Engineer: The target is a DUF1653 domain-containing protein from Bacillota, possibly just one domain of it. Its site consists mostly of strands, with a few loop residues, and the binder is a nanobody.

Target: MADMINGREIFAPGTKVQHFKREINSEGNMYLYEIVGLAHHSETDETLMVYRALYGEGKMCARPIEMFMSEVDHEKYPQIRQKYRFEAVKDY

Starting nanobody: QLQLVESGGGLVQAGGSLRLSCTASGSALLQGWFRQGPGKEREFVAVIFVLDGRTYYVDSVKGRFTISRDNAKNTLYLQMNSLKSEDTAVYYCAAISEENVEGQYWGKGTRVTVSS

The two are predicted to dock like this:
């Protein structure tokens, strides 16, 4: 196991991240999230990244860690410059 | 579906304490508390991971609020100490169901008013 997925260090709780669609709509906090932590799904044995939106109602989300840490599908989104679906935000 | 019922809200003096409860009707991956103050957006307060008991808090409540669970009663608690007027809000219990991780469930909320 290592703290690495897809050659990336797994985000720590409290880290602010942006989803790649923020390149399309960056009004206010749109597509900004805060990492809450990793959860283990007891039936599927999957590791899930838990994060929360910093916009709207602040919804918490859970997604498989491999999907969360994966690259943008640039064939589907050729206009997107961000390499990964979620990237850390330095000057939040 | 997962049902959440909060209780324990009320009027309390600044510096005082209050304990909120939330009874759940099913299995959750994690449970937490959010709050919405007058004229403000809903904000995260605290969460607990059901399986291993890890917790995570917003900075403004660290050291004052404690989230916990009674697994036998399937009940979530929020112990709120050293209350400030800024803590005045409707407090919502929230959960992500283990059976449907794509959905987040909310309770109806319980009102907390902190008077100075």
């Amino acid at each position: 196991m290592a703290d690495m997925i897809n050659g990336r260090e797994i985000f720590a709780p409290g880290t602010k991240v942006q989803h790649f669609k923020r390149e399309i709509n960056s009004e206010g906090n749109m597509y900004l999230y805060e990492i809450v932590g990793l959860a283990h799904h007891s039936e599927t044995d999957e590791t899930l990244m838990v994060y929360r939106a910093l916009y709207g109602e602040g919804k918490m989300c859970a997604r498989p860690i491999e999907m969360f840490m994966s690259e943008v599908d640039h064939e589907k989104y050729p206009q997107i410059r961000q390499k990964y679906r979620f990237e850390a935000v330095k000057d939040y | 579906q997962l049902q959440l019922v909060e209780s324990g809200g009320g009027l309390v003096q600044a510096g005082g304490s209050l304990r909120l409860s939330c009874t759940a009707s099913g299995s959750a991956l994690l449970q937490g508390w959010f709050r919405q103050g007058p004229g403000k957006e809903r904000e995260f307060v605290a969460v607990i991971f059901v399986l291993d008991g890890r917790t995570y808090y917003v900075d403004s409540v660290k050291g004052r609020f404690t989230i916990s669970r009674d697994n036998a009663k399937n009940t979530l608690y929020l112990q709120m100490n050293s209350l400030k007027s800024e803590d005045t809000a409707v407090y919502y219990c929230a959960a992500i169901s283990e059976e449907n991780v794509e959905g987040q469930y909310w309770g109806k909320g319980t009102r907390v008013t902190v008077s100075s």

How do they meet?

Analyst: Every structure and outcome here is a computed prediction, with nothing measured at the bench. Numbering is sequential along each chain, not an antibody scheme. In the nanobody's second binding loop, CDR2, F49 lies across target V36, G37, L38, A39 and V50. CDR1 contributes L29 and L30, while framework F34 and V47 join I96 and Q104 of CDR3 around target M60.

Engineer: What happens with the nanobody mutations F49T, R54S and E98A?

Analyst: They give a large predicted loss. Threonine cannot cover the patch under F49, and the other mutations remove side chains where R54 hydrogen-bonds to the backbone of target L38 and E98 to target S42. The mutant has no reliable pose, so its contacts are unknown and the blame cannot be divided.

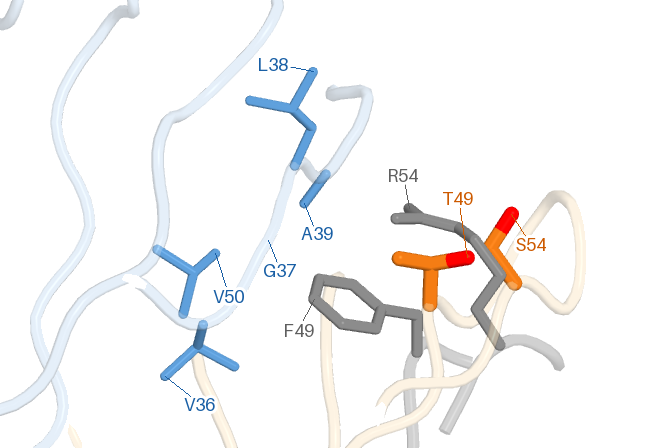
F49T and R54S beside target V36 to A39 and V50, with old side chains gray, new ones orange and target residues blue. In every panel, a dashed line is a polar contact in that particular model; the text counts only contacts that most of the models share.

Engineer: And L29F, L51T, E98Y and Q104W?

Analyst: The calculation strongly disfavors them. In the parent sequence these positions touch target A39, H40, H41, S42, K59 and M60. Three new aromatic rings may crowd the site, but the mutant's placement is too uncertain to tell.

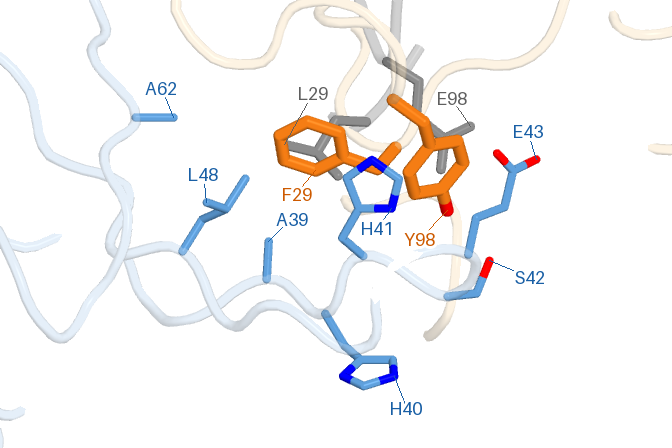
L29F and E98Y with target A39 to E43, L48 and A62.

Engineer: How about L30F with F49D?

Analyst: The modelled interface deteriorates sharply, leaving no dependable pose. L30 normally rests on target V50 and M60, and F49 shares V50. Aspartate would put a charge on this nonpolar surface, a likely cost, though the larger residue at 30 may also matter.

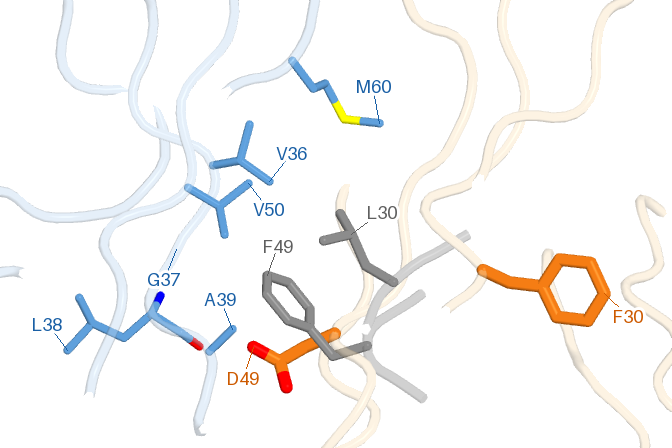
F49D and L30F laid onto the parent's pose, with target V36 to A39, V50 and M60.

Engineer: What do F49H and E98Q do?

Analyst: They bring a large predicted loss, and the nanobody cannot be placed with confidence. Histidine keeps a ring but is smaller and more polar, which may suit the target's valines poorly. Glutamine removes the charge beside target S42.

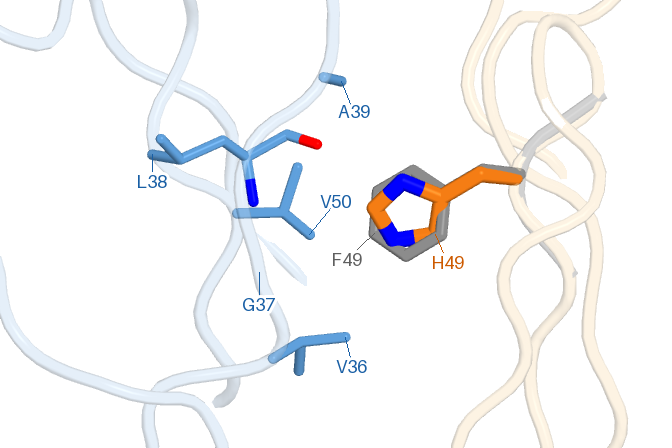
F49H laid onto the parent's pose, with target V36 to A39 and V50.

Engineer: Take L29A, S97G, V101G and Q104F.

Analyst: That mutant is heavily disfavored. It trims the side chains touching target A39 and L48 and replaces the glutamine lying against target K59 and M60. S97 has no steady contact, but two glycines could loosen CDR3. No trustworthy pose emerges.

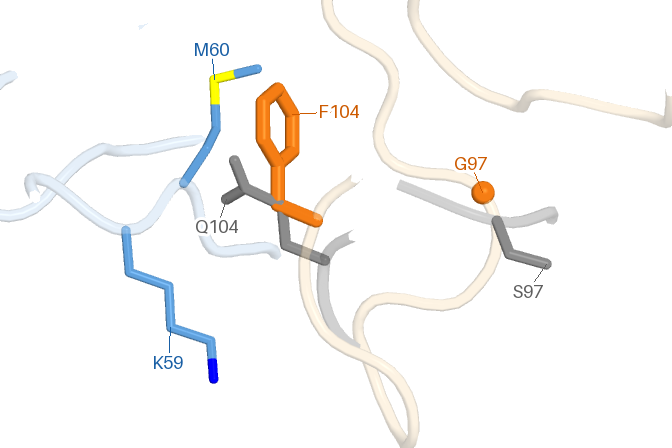
Q104F and S97G with target K59 and M60.

Engineer: What about L30I and Y56T?

Analyst: The prediction is essentially unchanged, so the parent sequence stays. I30 keeps target V50 but loses M60. T56 gives up the tyrosine's packing on target P13, E34 and V36 and its hydrogen bonds to G14 and E34, while binder I96 gains target A62. Y56 seems dispensable despite its contacts, unless the other changes compensate.

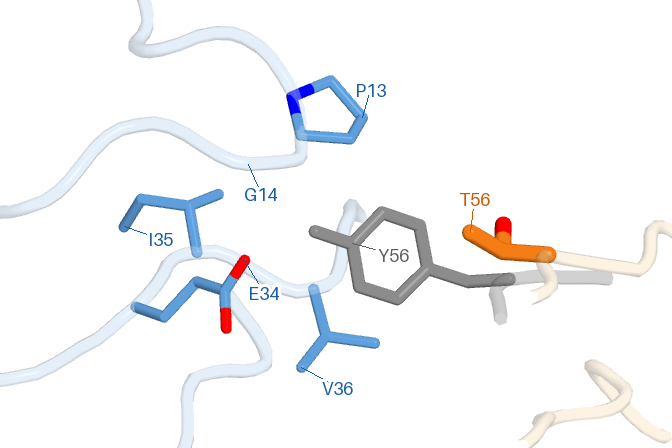
Y56T with target P13, G14 and E34 to V36.

Engineer: And L29I, F49W and V101N?

Analyst: The predicted loss is large, with no clear pose. Tryptophan may be too big for the place F49 fills. However, asparagine also makes the contact with target L48 polar, and isoleucine reshapes the one with target A39.

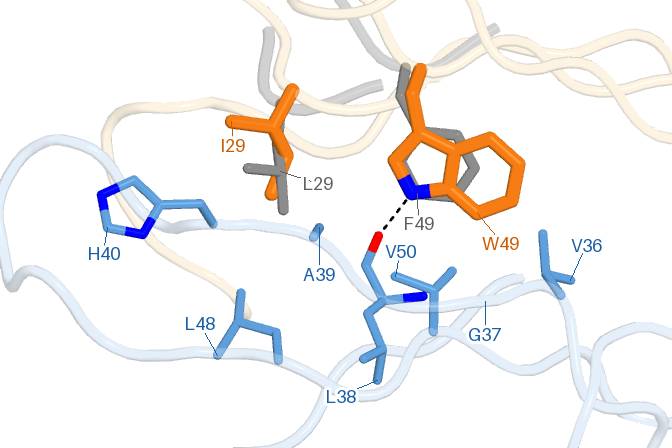
F49W and L29I with target V36 to H40, L48 and V50.

Engineer: How do F49E, L51S and E98D fare?

Analyst: The modelled interface deteriorates badly and the pose becomes uncertain. The side chains beside target H40 and S42 shorten, and a charge replaces the ring at 49. Burying that charge is plausibly expensive.

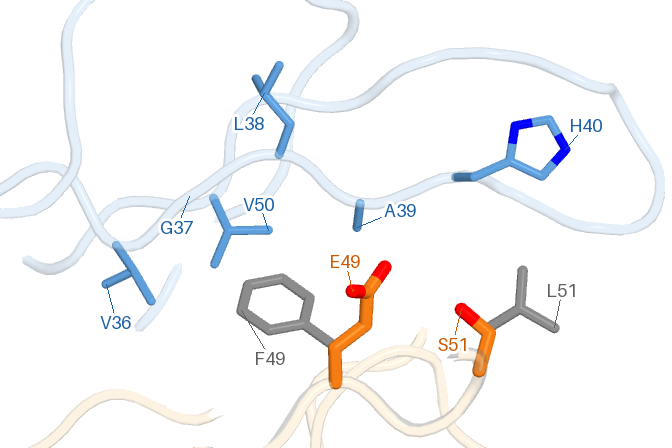
F49E and L51S laid onto the parent's pose, with target V36 to H40 and V50.

Engineer: Consider L29F, L51G, Y56H and E102D.

Analyst: They are disfavored. Glycine removes the side chain against target H40, the contacts with target A39 and around P13 are remodelled, and E102, which only grazes target K59 and R63, shortens. Without a reliable pose, the cause stays open.

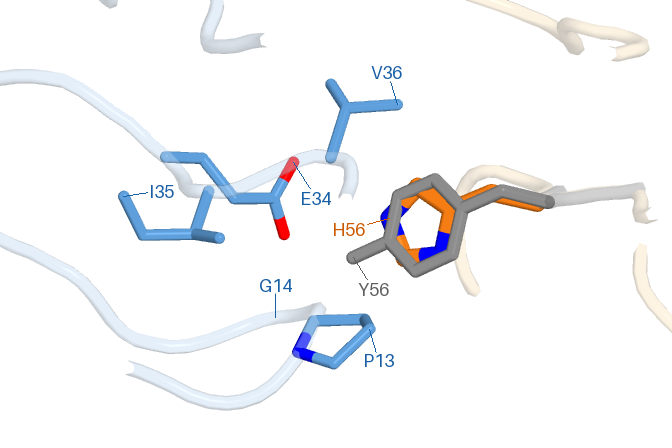
Y56H with target P13, G14 and E34 to V36.

Engineer: What about L51S, E98A, E99A and E102R?

Analyst: This is a predicted gain and becomes the parent sequence. S51 only brushes target H40. A98 loses the bond to target S42 but keeps the one to H41, which uses the binder's backbone. Position 99 has no steady contact either way. R102 lies against target R63 despite their like charges, and binder I96 gains target A62. Removing three acidic side chains from CDR3 may help, but the contacts offer no clear explanation.

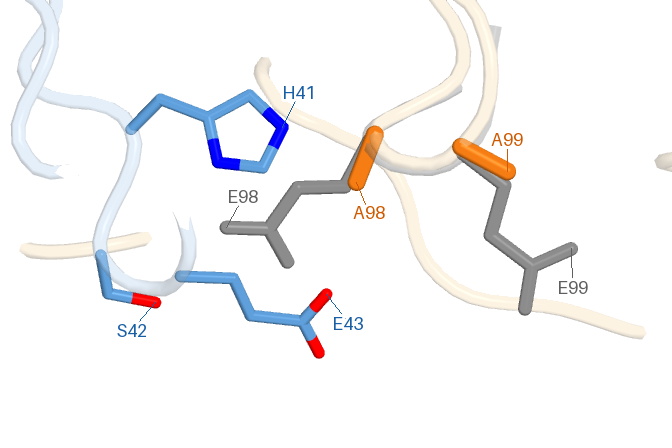
E98A and E99A with target H41, S42 and E43.

Engineer: On that parent, what do L29I, L30V and S97D do?

Analyst: The modelled interface improves, and all three carry forward. L29 touches target A39, H41 and L48 in the parent, whereas I29 touches only H41. V30 keeps target V50 and releases M60, and position 97 still has no steady partner. Elsewhere, binder W106 gains packing and a hydrogen bond with target E57, so the nanobody may be settling differently.

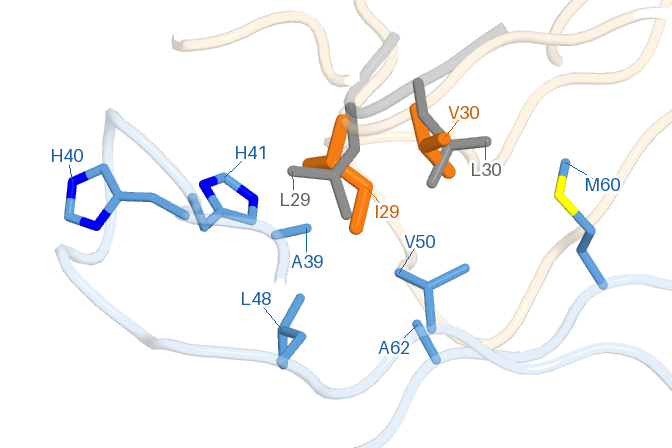
L29I and L30V with target A39 to H41, L48, V50, M60 and A62.

Engineer: And R54S with R102E?

Analyst: The calculation disfavors the pair. S54 loses the hydrogen bond to the backbone of target L38, probably for lack of reach. E102 makes no steady contact with target R63 despite the opposite charge, and binder V30 comes off target V50. Either mutation could be responsible.

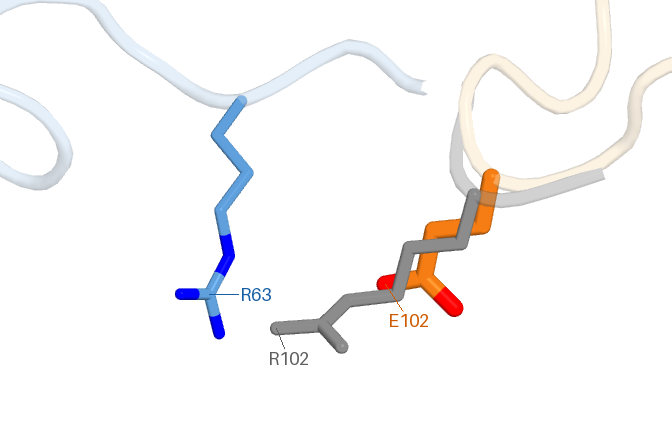
R102E with target R63.

Engineer: How about I29F, F49T, A98E and R102E?

Analyst: They produce a large predicted loss and no dependable pose. Both positions touching target H41 change, as does the arginine against target R63. Losing the F49 ring is again a suspect, though it is not isolated.

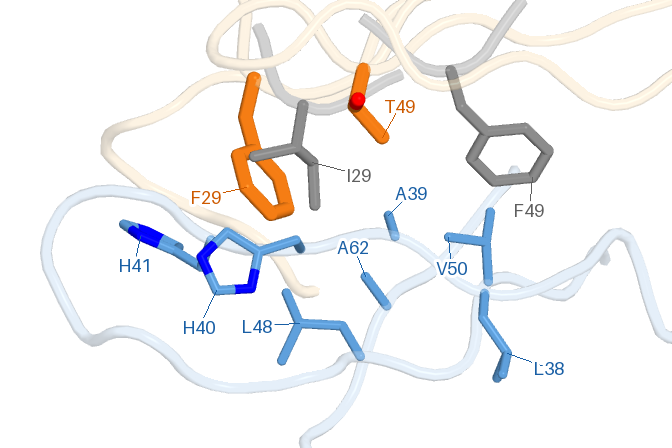
I29F and F49T with target L38 to H41, L48, V50 and A62.

Engineer: What comes of Q31M and G103Q?

Analyst: They are favored by the calculation and join the parent sequence. Neither position steadily touches the target before or after, so contacts do not explain it. They might influence the shapes of CDR1 and CDR3, since replacing glycine restricts a backbone.

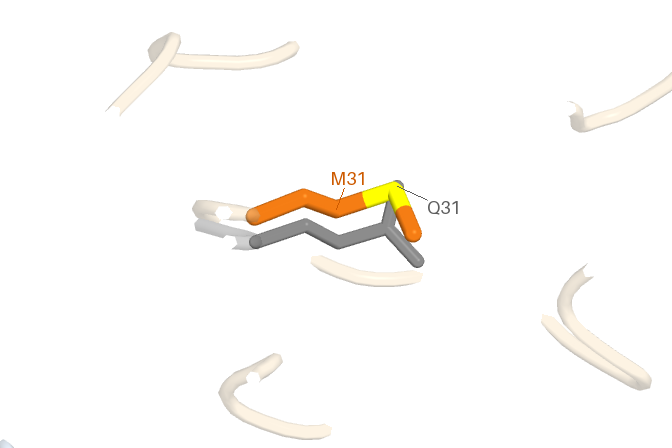
Q31M, with no target residue close enough to draw.

Engineer: And V101P with R102E?

Analyst: The modelled interface deteriorates sharply. P101 keeps the valine's contact with target L48 and adds packing and a backbone hydrogen bond with target A62. E102 forms a salt bridge with target R63, whereas R102 has no steady contact in this parent. These added contacts do not explain the loss; proline might strain the loop, or the restored acid might be unwelcome.

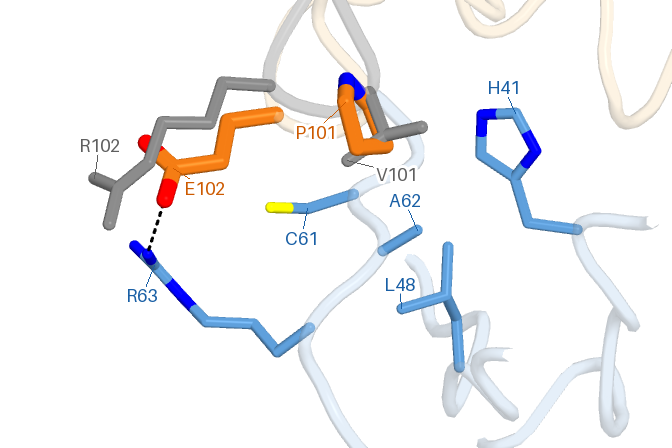
V101P and R102E with target H41, L48 and C61 to R63.

Engineer: What about R54V, A98S and Q104K?

Analyst: They are strongly disfavored, with no reliable placement. Valine's side chain cannot bond to target L38 as arginine's can, and lysine brings a positive charge to where Q104 meets target K59 and M60. Serine could in principle keep the backbone bond to target H41.

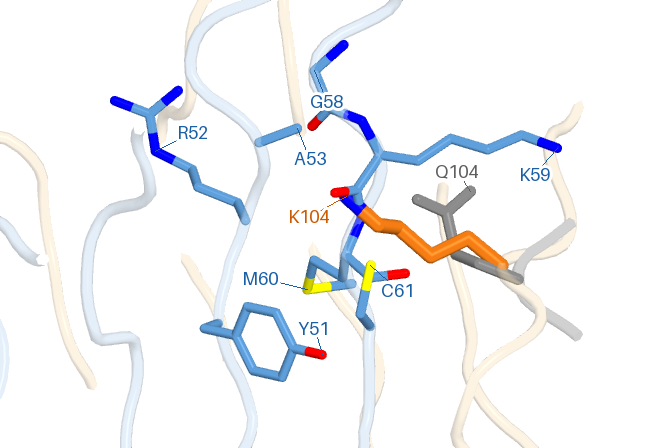
Q104K laid onto the parent's pose, with target Y51 to A53 and G58 to C61.

Engineer: And I29F, F49D and A98E?

Analyst: The predicted loss is large, and the pose is unresolved. Aspartate replaces the ring covering the target's nonpolar patch, a likely penalty, while both residues beside target H41 grow.

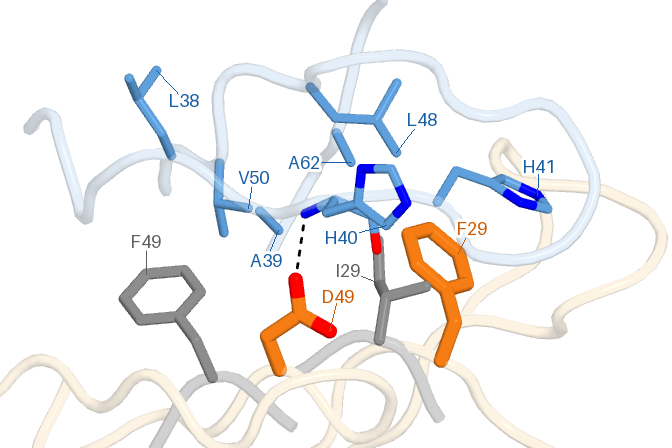
F49D and I29F with target L38 to H41, L48, V50 and A62.

Engineer: Which design comes out best overall?

Analyst: The one carrying L29I, L30V, Q31M, L51S, S97D, E98A, E99A, E102R and G103Q, a large predicted gain over the start with a confidently modelled interface.

Final nanobody: QLQLVESGGGLVQAGGSLRLSCTASGSAIVMGWFRQGPGKEREFVAVIFVSDGRTYYVDSVKGRFTISRDNAKNTLYLQMNSLKSEDTAVYYCAAIDAANVRQQYWGKGTRVTVSS

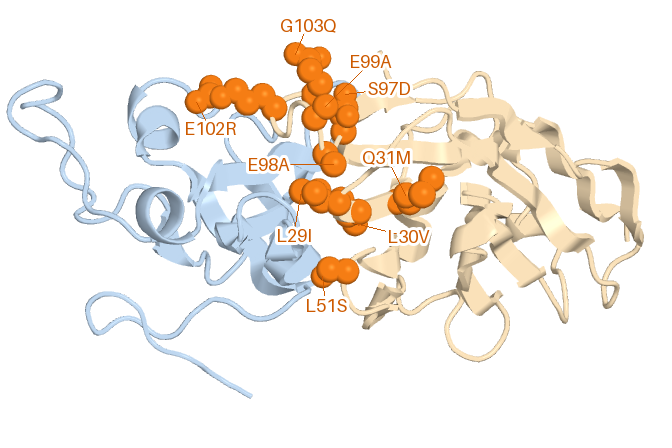
The final complex, with the target pale blue, the binder pale orange and side chains that differ from the start as orange spheres.

Engineer: So what does this target want from a binder?

Analyst: The predictions favor nonpolar cover for its strands: binder F49 over target V36 to A39 and V50, binder F34, V47 and I96 around target M60, and V101 on target L48. Binder F44 rests on target R52. Hydrogen bonds run from R54 and Q104 to the backbone of target L38 and M60, from W106 to target E57, and from the backbone at 98 to target H41, where alanine suffices.

They also favor, in combination, branched aliphatic residues at binder 29 and 30 and a less acidic CDR3, while 51 and 56 can tolerate small polar ones. Every mutant that replaces F49, R54, V101 or Q104, puts phenylalanine at 29 or 30, or restores E102 is disfavored. Those are the changes to avoid, bearing in mind that none appears on its own.